User: The target is a fungal endoribonuclease L-PSP/chorismate mutase-like protein: MSKTVQTVDLSNTAGLYYGPATVSSGRVLHISGQPGNMKNGYVPDDYESQIHLCLFNLRKLIIATGANIEHIAKLNVYIVNYDVSNRKHAKPSNRFFSRHRPAQTLGPVPKLAVPSWLIKIDAAIAFPQP

The starting design is a 91-residue minibinder: MEEEEEDEDDEEEEEEDERLLREIRELMSEAMQIDTEDPKLDDEAEKLMRFKVILKNGGDLSPEERRELRKRIRKLIRKLKRRLEEKRKEQ

Co-folded model of the target and the binder:
């Protein structure tokens, strides 16, 4: 049985938590950027808390719409003050995606729309059926 | 239910806070790996994160309020650990 989202691997990308490309079919759910906030709107001031909340918010939305993490075809990650020598987002992201390797772009940015936001993630979901 | 309350000084309180913060970090990472809908897990994880922020930034808390917060955090940690163990067995 074919998967809804299939990673297209190259010989030099095996083992990464993301794939170079994905192929999907069906309806596509486009998810607005999810910040690292709590239900009451509060945003912690530390990067680690925001990373975990951002992934958790993304997870809740995906599951609530009837999809799961394996249905993520593409995501874009925007990080304020990204430090290439200290990639604190990598371990939580690797745990979040487990064996799923969606296509991904990581973009360091000088700031996000709300000054307190340190990370934001948007995603395209291949919705398995109408 | 009666919990045994320890006598605390400033040094022991700071060490306990650091231990709690580390444990919360690990539990949040584990919770993010659960890919099935579980409203109770979602509530517990978000409440735990809220308590973490209060503990970390709680300059306005009295010593009594901080002790009560620690008790609530410990109780929630135990509850979340049990739920995560249950989810692992289902997978």
């Amino acid at each position: 049985m074919s998967k809804t989202v299939q990673t297209v691997d190259l010989s030099n990308t095996a083992g990464l938590y993301y794939g170079p490309a994905t192929v999907s079919s069906g309806r596509v759910l486009h998810i607005s950027g999810q910040p690292g906030n709590m239900k009451n709107g509060y945003v912690p001031d530390d990067y680690e808390s925001q990373i975990h909340l951002c992934l958790f918010n993304l997870r809740k939305l995906i599951i609530a719409t009837g999809a799961n993490i394996e249905h993520i075809a593409k995501l874009n990650v925007y990080i304020v003050n990204y430090d290439v020598s200290n990639r604190k987002h990598a371990k939580p992201s690797n745990r979040f995606f487990s064996r799923h390797r969606p296509a991904q772009t990581l973009g360091p940015v000088p700031k996000l729309a709300v000054p307190s936001w340190l990370i934001k993630i948007d995603a395209a979901i291949a919705f398995p059926q109408p | 239910m009666e919990e045994e309350e320890e006598d605390e000084d400033d040094e022991e309180e700071e060490e306990e806070d650091e231990r709690l913060l580390r444990e919360i970090r690990e539990l949040m990472s584990e919770a993010m790996q659960i890919d099935t809908e579980d409203p109770k897990l979602d509530d517990e994880a978000e409440k735990l994160m809220r308590f973490k922020v209060i503990l970390k930034n709680g300059g306005d808390l009295s010593p009594e309020e901080r002790r009560e917060l620690r008790k609530r955090i410990r109780k929630l940690i135990r509850k979340l650990k049990r739920r995560l163990e249950e989810k692992r067995k289902e997978q």

Where do they meet?

Reply: The binder's first two helices and their connecting loop cover target Leu53, Leu55, Phe56 and Phe96, a hydrophobic patch bordered by charged residues such as Asp46, Arg59, Lys60 and Arg95. None of these binders has been made or assayed; structures and outcomes alike are computed.

User: Binder loop residue Glu37 touches target Ile63, and Asp43 in helix 2 pairs with target Lys39. Is the E37Y+D43E mutant worse at binding than our template, the starting design?

Reply: No, it is predicted to be equivalent, so the template stays. Tyr37 touches target Ile63 and Ala64, while Glu43 loses the salt bridge. The effects may be small or may cancel.

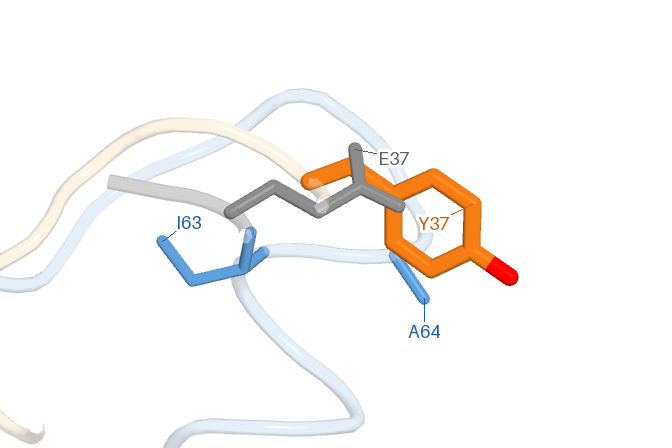
E37Y beside target Ile63 and Ala64, with the old side chain gray, the new orange and target residues blue. Throughout, dashed lines are the polar contacts of just the one model drawn; the text follows the consensus of the predictions, so the two can differ.

User: Ala45 in helix 2 rests on target Phe56. Would A45V make it bind any differently?

Reply: Yes, more strongly in the prediction, and this becomes the template. Val45 meets the same ring, probably filling the space more fully with its extra methyl groups.

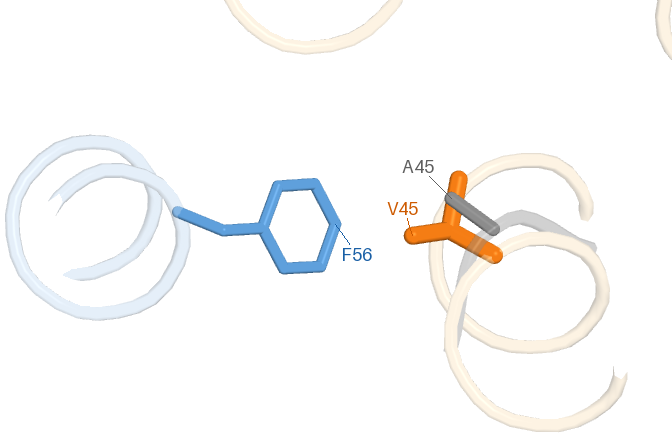
A45V beside target Phe56.

User: In helix 1, Met28 touches target His52, and Gln33 hydrogen-bonds to target Arg95's backbone. After M28H+Q33Y, does the binder attach better?

Reply: No, it is expected to attach far less well. No reliable pose emerges, so contacts cannot show which change is responsible.

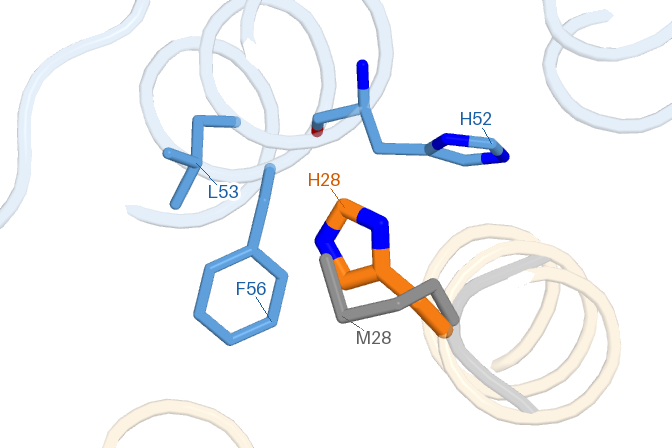
M28H laid onto the earlier pose, with target His52, Leu53 and Phe56.

User: Binder Glu37 now touches target Ile63 and Ala64, and Asp43 still pairs with target Lys39. Does E37I+D43E weaken binding?

Reply: No, predicted binding looks unaffected. Ile37 keeps only the Ile63 contact, and Glu43 again has no steady partner, suggesting that this salt bridge is dispensable.

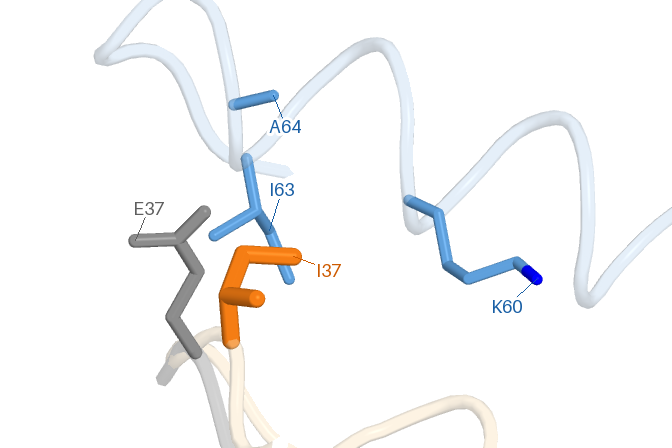
E37I near target Lys60, Ile63 and Ala64.

User: Lys56 in helix 2 forms a salt bridge with target Asp46. Is K56H deleterious?

Reply: No, it is modelled as neutral. His56 lies against Asp46 without the bridge, perhaps a small loss because water competes for exposed charges.

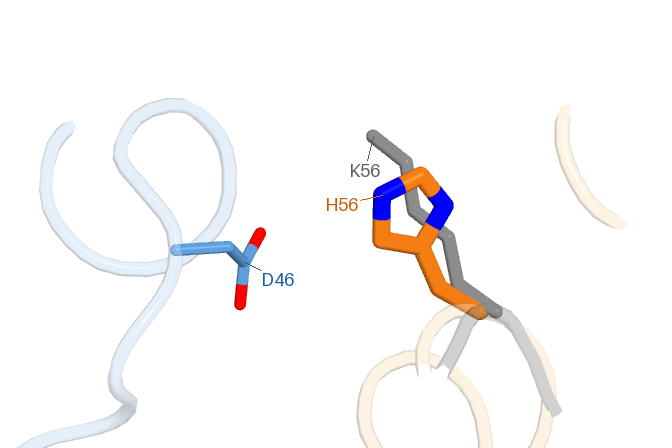
K56H beside target Asp46, with the old binder laid onto the new pose.

User: Arg50 in helix 2 grazes target Met38 and Asn40. What does R50G do to binding?

Reply: Nothing notable; computed binding holds steady. Gly50 just brushes Met38, so the arginine probably contributes little here. Elsewhere, binder Met49 gains contacts while helix 1 loses some.

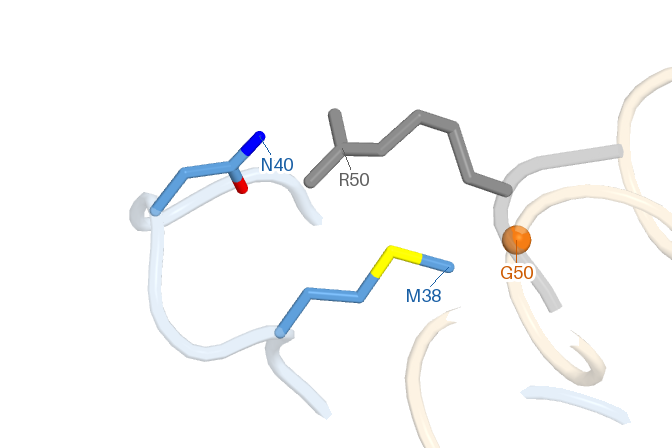
R50G near target Met38 and Asn40.

User: The backbone of binder loop residue Ile34 hydrogen-bonds to target Arg59, and Val45 sits on target Phe56. Is I34Y+V45E worse than the template?

Reply: Yes, it is predicted to be far worse, with no dependable pose. Burying a carboxylate against Phe56 is plausibly costly, though the tyrosine may also matter.

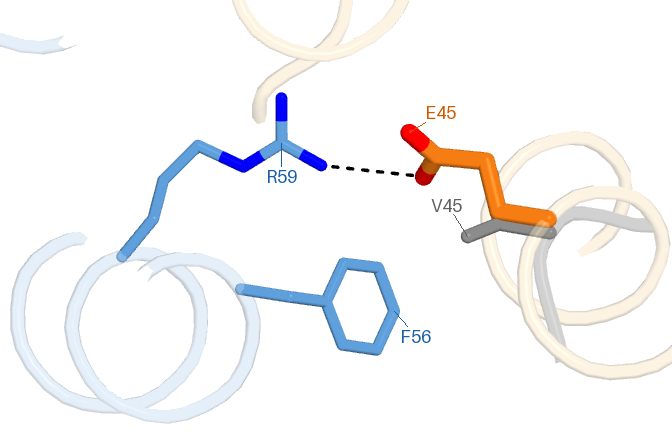
V45E near target Phe56 and Arg59.

User: Asp42 in helix 2 touches target Phe56 and Lys60 and pairs with Arg59, which is also binder Ile34's partner. Would I34V+D42A bind any differently?

Reply: Yes, far more weakly by prediction, and its placement is uncertain. Shrinking both side chains may remove support around Arg59, but their effects cannot be separated.

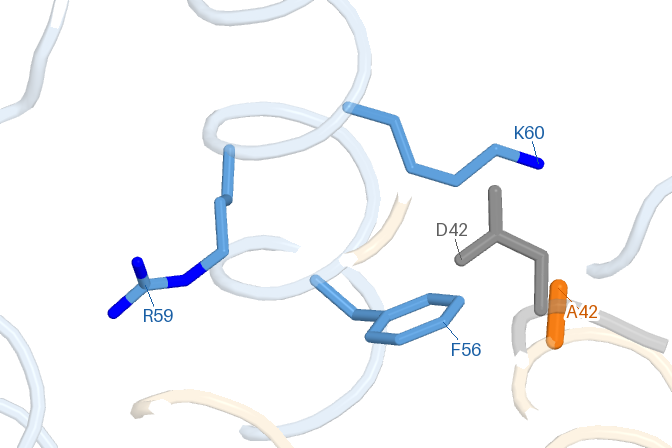
D42A near target Phe56, Arg59 and Lys60.

User: Binder loop residue Asp35 skims target Ile63 and Asn68, while Met49 in helix 2 lies against target Met38 and Leu53. After D35K+M49V, does the binder attach better?

Reply: Yes, it is expected to, and both changes join the template. Val49 keeps both partners, Lys35 only grazes Ile63, and target Tyr42 trades contact with binder Val53 for Arg50. Compact valine may fit well, or the charge reversal may help; the contacts do not settle it.

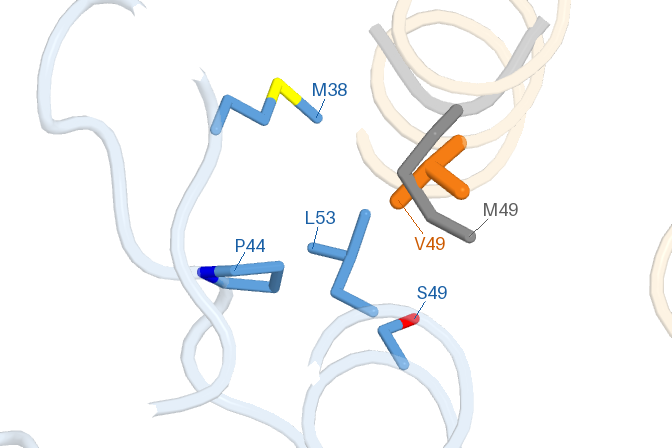
M49V among target Met38, Pro44, Ser49 and Leu53.

User: Binder Ile34 and Asp42 still hold target Arg59. Does I34G+D42E weaken binding?

Reply: Yes, in the model it does. Gly34 keeps the backbone bond, but Glu42 pairs with target Lys60 instead of Arg59, and binder Glu46 loses its own bridge to Lys60. The longer acid may disturb the charge pairing, and glycine may loosen the loop.

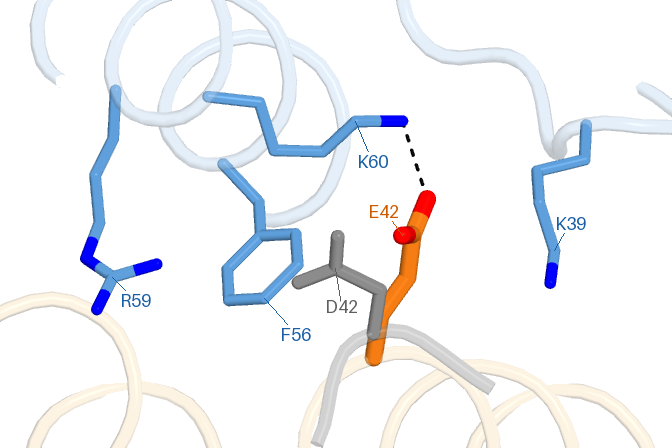
D42E among target Lys39, Phe56, Arg59 and Lys60.

User: Val53 in helix 2 lightly brushes target Tyr42, Pro44, Asp46 and Ser49, while binder Ile34 bonds to Arg59. Is I34H+V53W deleterious?

Reply: Yes, severely so in the prediction, which finds no trustworthy pose. Tryptophan may be too bulky there, although replacing Ile34 could also be responsible.

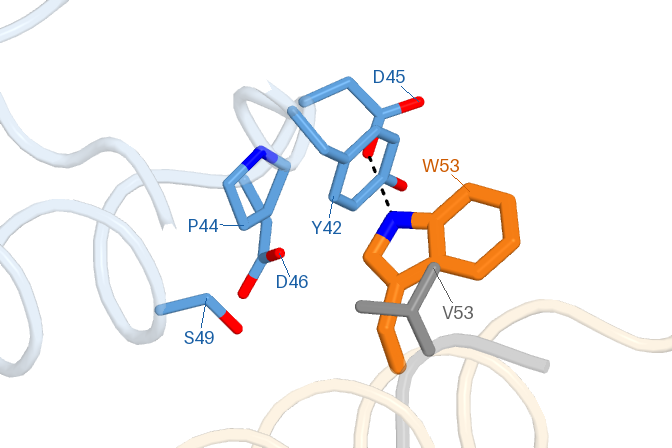
V53W near target Tyr42, Pro44, Asp45, Asp46 and Ser49.

User: Ser29 in helix 1 touches target Arg95. What does S29L do to binding?

Reply: It strengthens predicted binding and enters the template. Leu29 reaches target Pro92 as well as Arg95, probably covering the proline ring and the arginine's hydrocarbon stem better than a small polar group can.

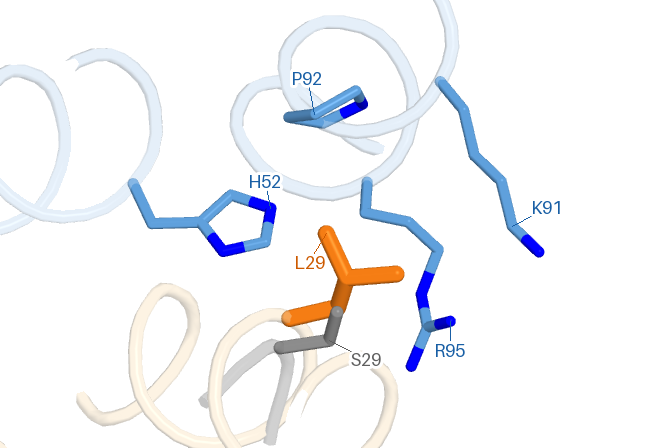
S29L near target His52, Lys91, Pro92 and Arg95.

User: Met32 in helix 1 contacts target His52, Leu55 and Phe96, and binder Asp42 still meets target Phe56, Arg59 and Lys60. Is M32L+D42M worse than the template?

Reply: No, it is predicted to be better and becomes the template. Leu32 nestles against target Leu55, Phe56, Pro92 and Phe96, Met42 rests on Phe56, and binder Glu37 takes over the Arg59 salt bridge. Nonpolar cover around Phe56 may outweigh the hydrogen bonds lost by binder Gln33 and Thr36, but neither change can be credited alone.

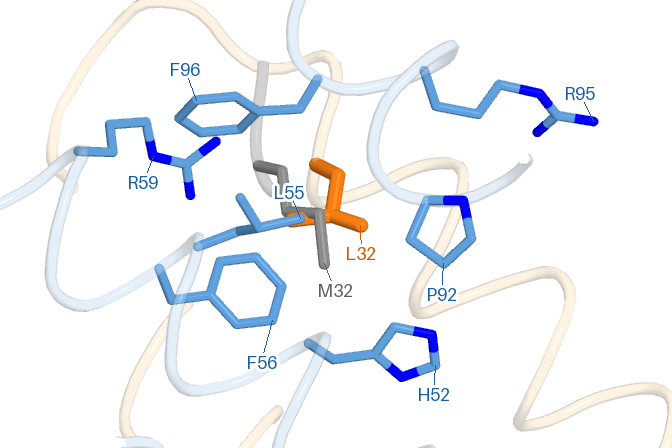
M32L among target His52, Leu55, Phe56, Pro92 and Phe96.

User: Leu32 occupies that patch, while Lys52 in helix 2 pairs with target Asp46 and hydrogen-bonds to Ser49. Would L32Y+K52N bind any differently?

Reply: Yes, far more weakly in the model. Tyr32 adds target His52 and Arg95, but the binder shifts, and its Ala31 and Ile34 lose their backbone bonds to Arg59. Asn52 scarcely reaches Ser49. Crowding by tyrosine, the lost charge pair, or both could explain it.

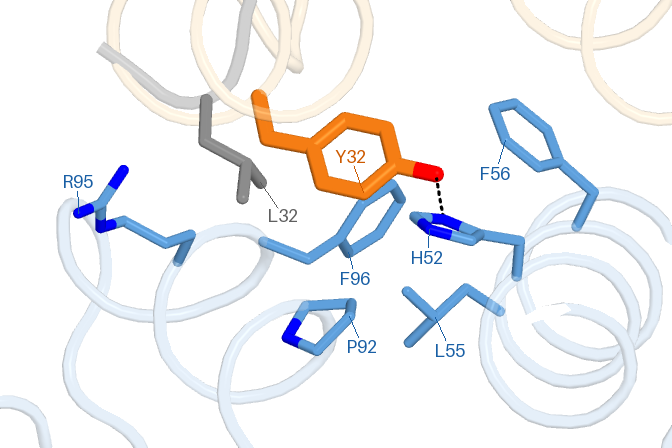
L32Y among target His52, Leu55, Phe56, Pro92, Arg95 and Phe96, with the old binder laid onto the new pose.

User: Asn57 in helix 2 hydrogen-bonds to target Asp45. After N57K, does the binder attach better?

Reply: No, predicted attachment is about as before, so the template stays. Lys57 forms a salt bridge with Asp45, apparently exchanging one polar contact for another of similar worth.

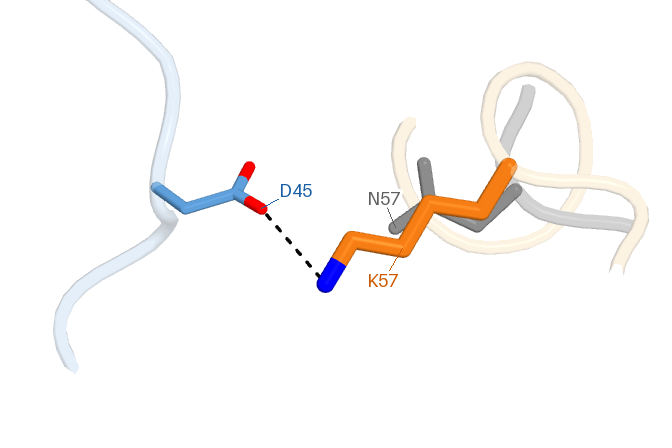
N57K beside target Asp45.

User: Binder Met42 rests on target Phe56, and Leu84 in helix 3 has no lasting target contact. Does M42E+L84I weaken binding?

Reply: Yes, it is predicted to. Glu42 leaves Phe56 for target Lys39 and Lys60, pairing with the latter, while Ile84 stays out of contact. Losing cover on Phe56 seems the likelier cause, though it is not isolated.

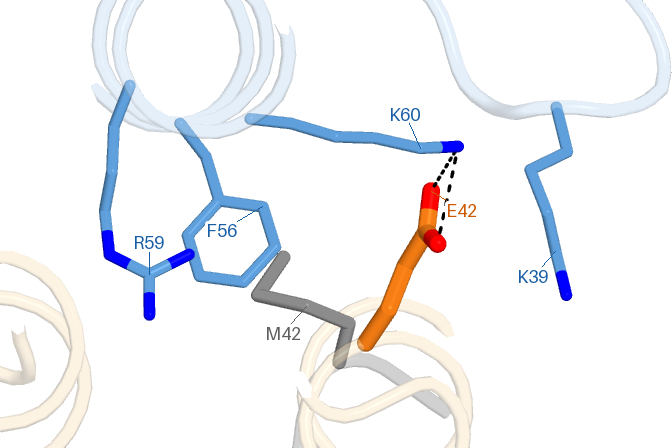
M42E among target Lys39, Phe56, Arg59 and Lys60.

User: Which design is best overall?

Reply: The mutant carrying S29L+M32L+D35K+D42M+A45V+M49V, predicted to bind far better than the start: MEEEEEDEDDEEEEEEDERLLREIRELMLEALQIKTEDPKLMDEVEKLVRFKVILKNGGDLSPEERRELRKRIRKLIRKLKRRLEEKRKEQ

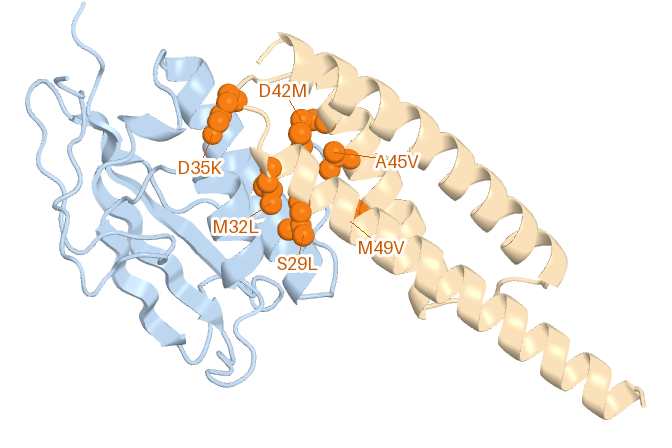
The final complex, with the target pale blue, the binder pale orange and side chains that differ from the start as orange spheres.

User: What does this target want from a binder?

Reply: The predictions favor moderately sized nonpolar side chains at the center: binder Leu32, Met42 and Val45 around target Phe56, Leu29 on target Pro92, and Val49 on target Met38. Only Leu29 and Val45 show their benefit as single changes.

Around that core, the favored design holds target Arg59 through Glu37 and the backbones of Ala31 and Ile34, and target Asp46 and Ser49 through Lys52. Binder positions 43, 50, 56 and 57 look tolerant, as does 37 before it takes up Arg59.

The predictions discourage glutamate at binder positions 42 or 45, alanine at 42, large aromatics at 32 or 53, M28H+Q33Y, and replacing Ile34 or Lys52, though each warning rests on paired changes.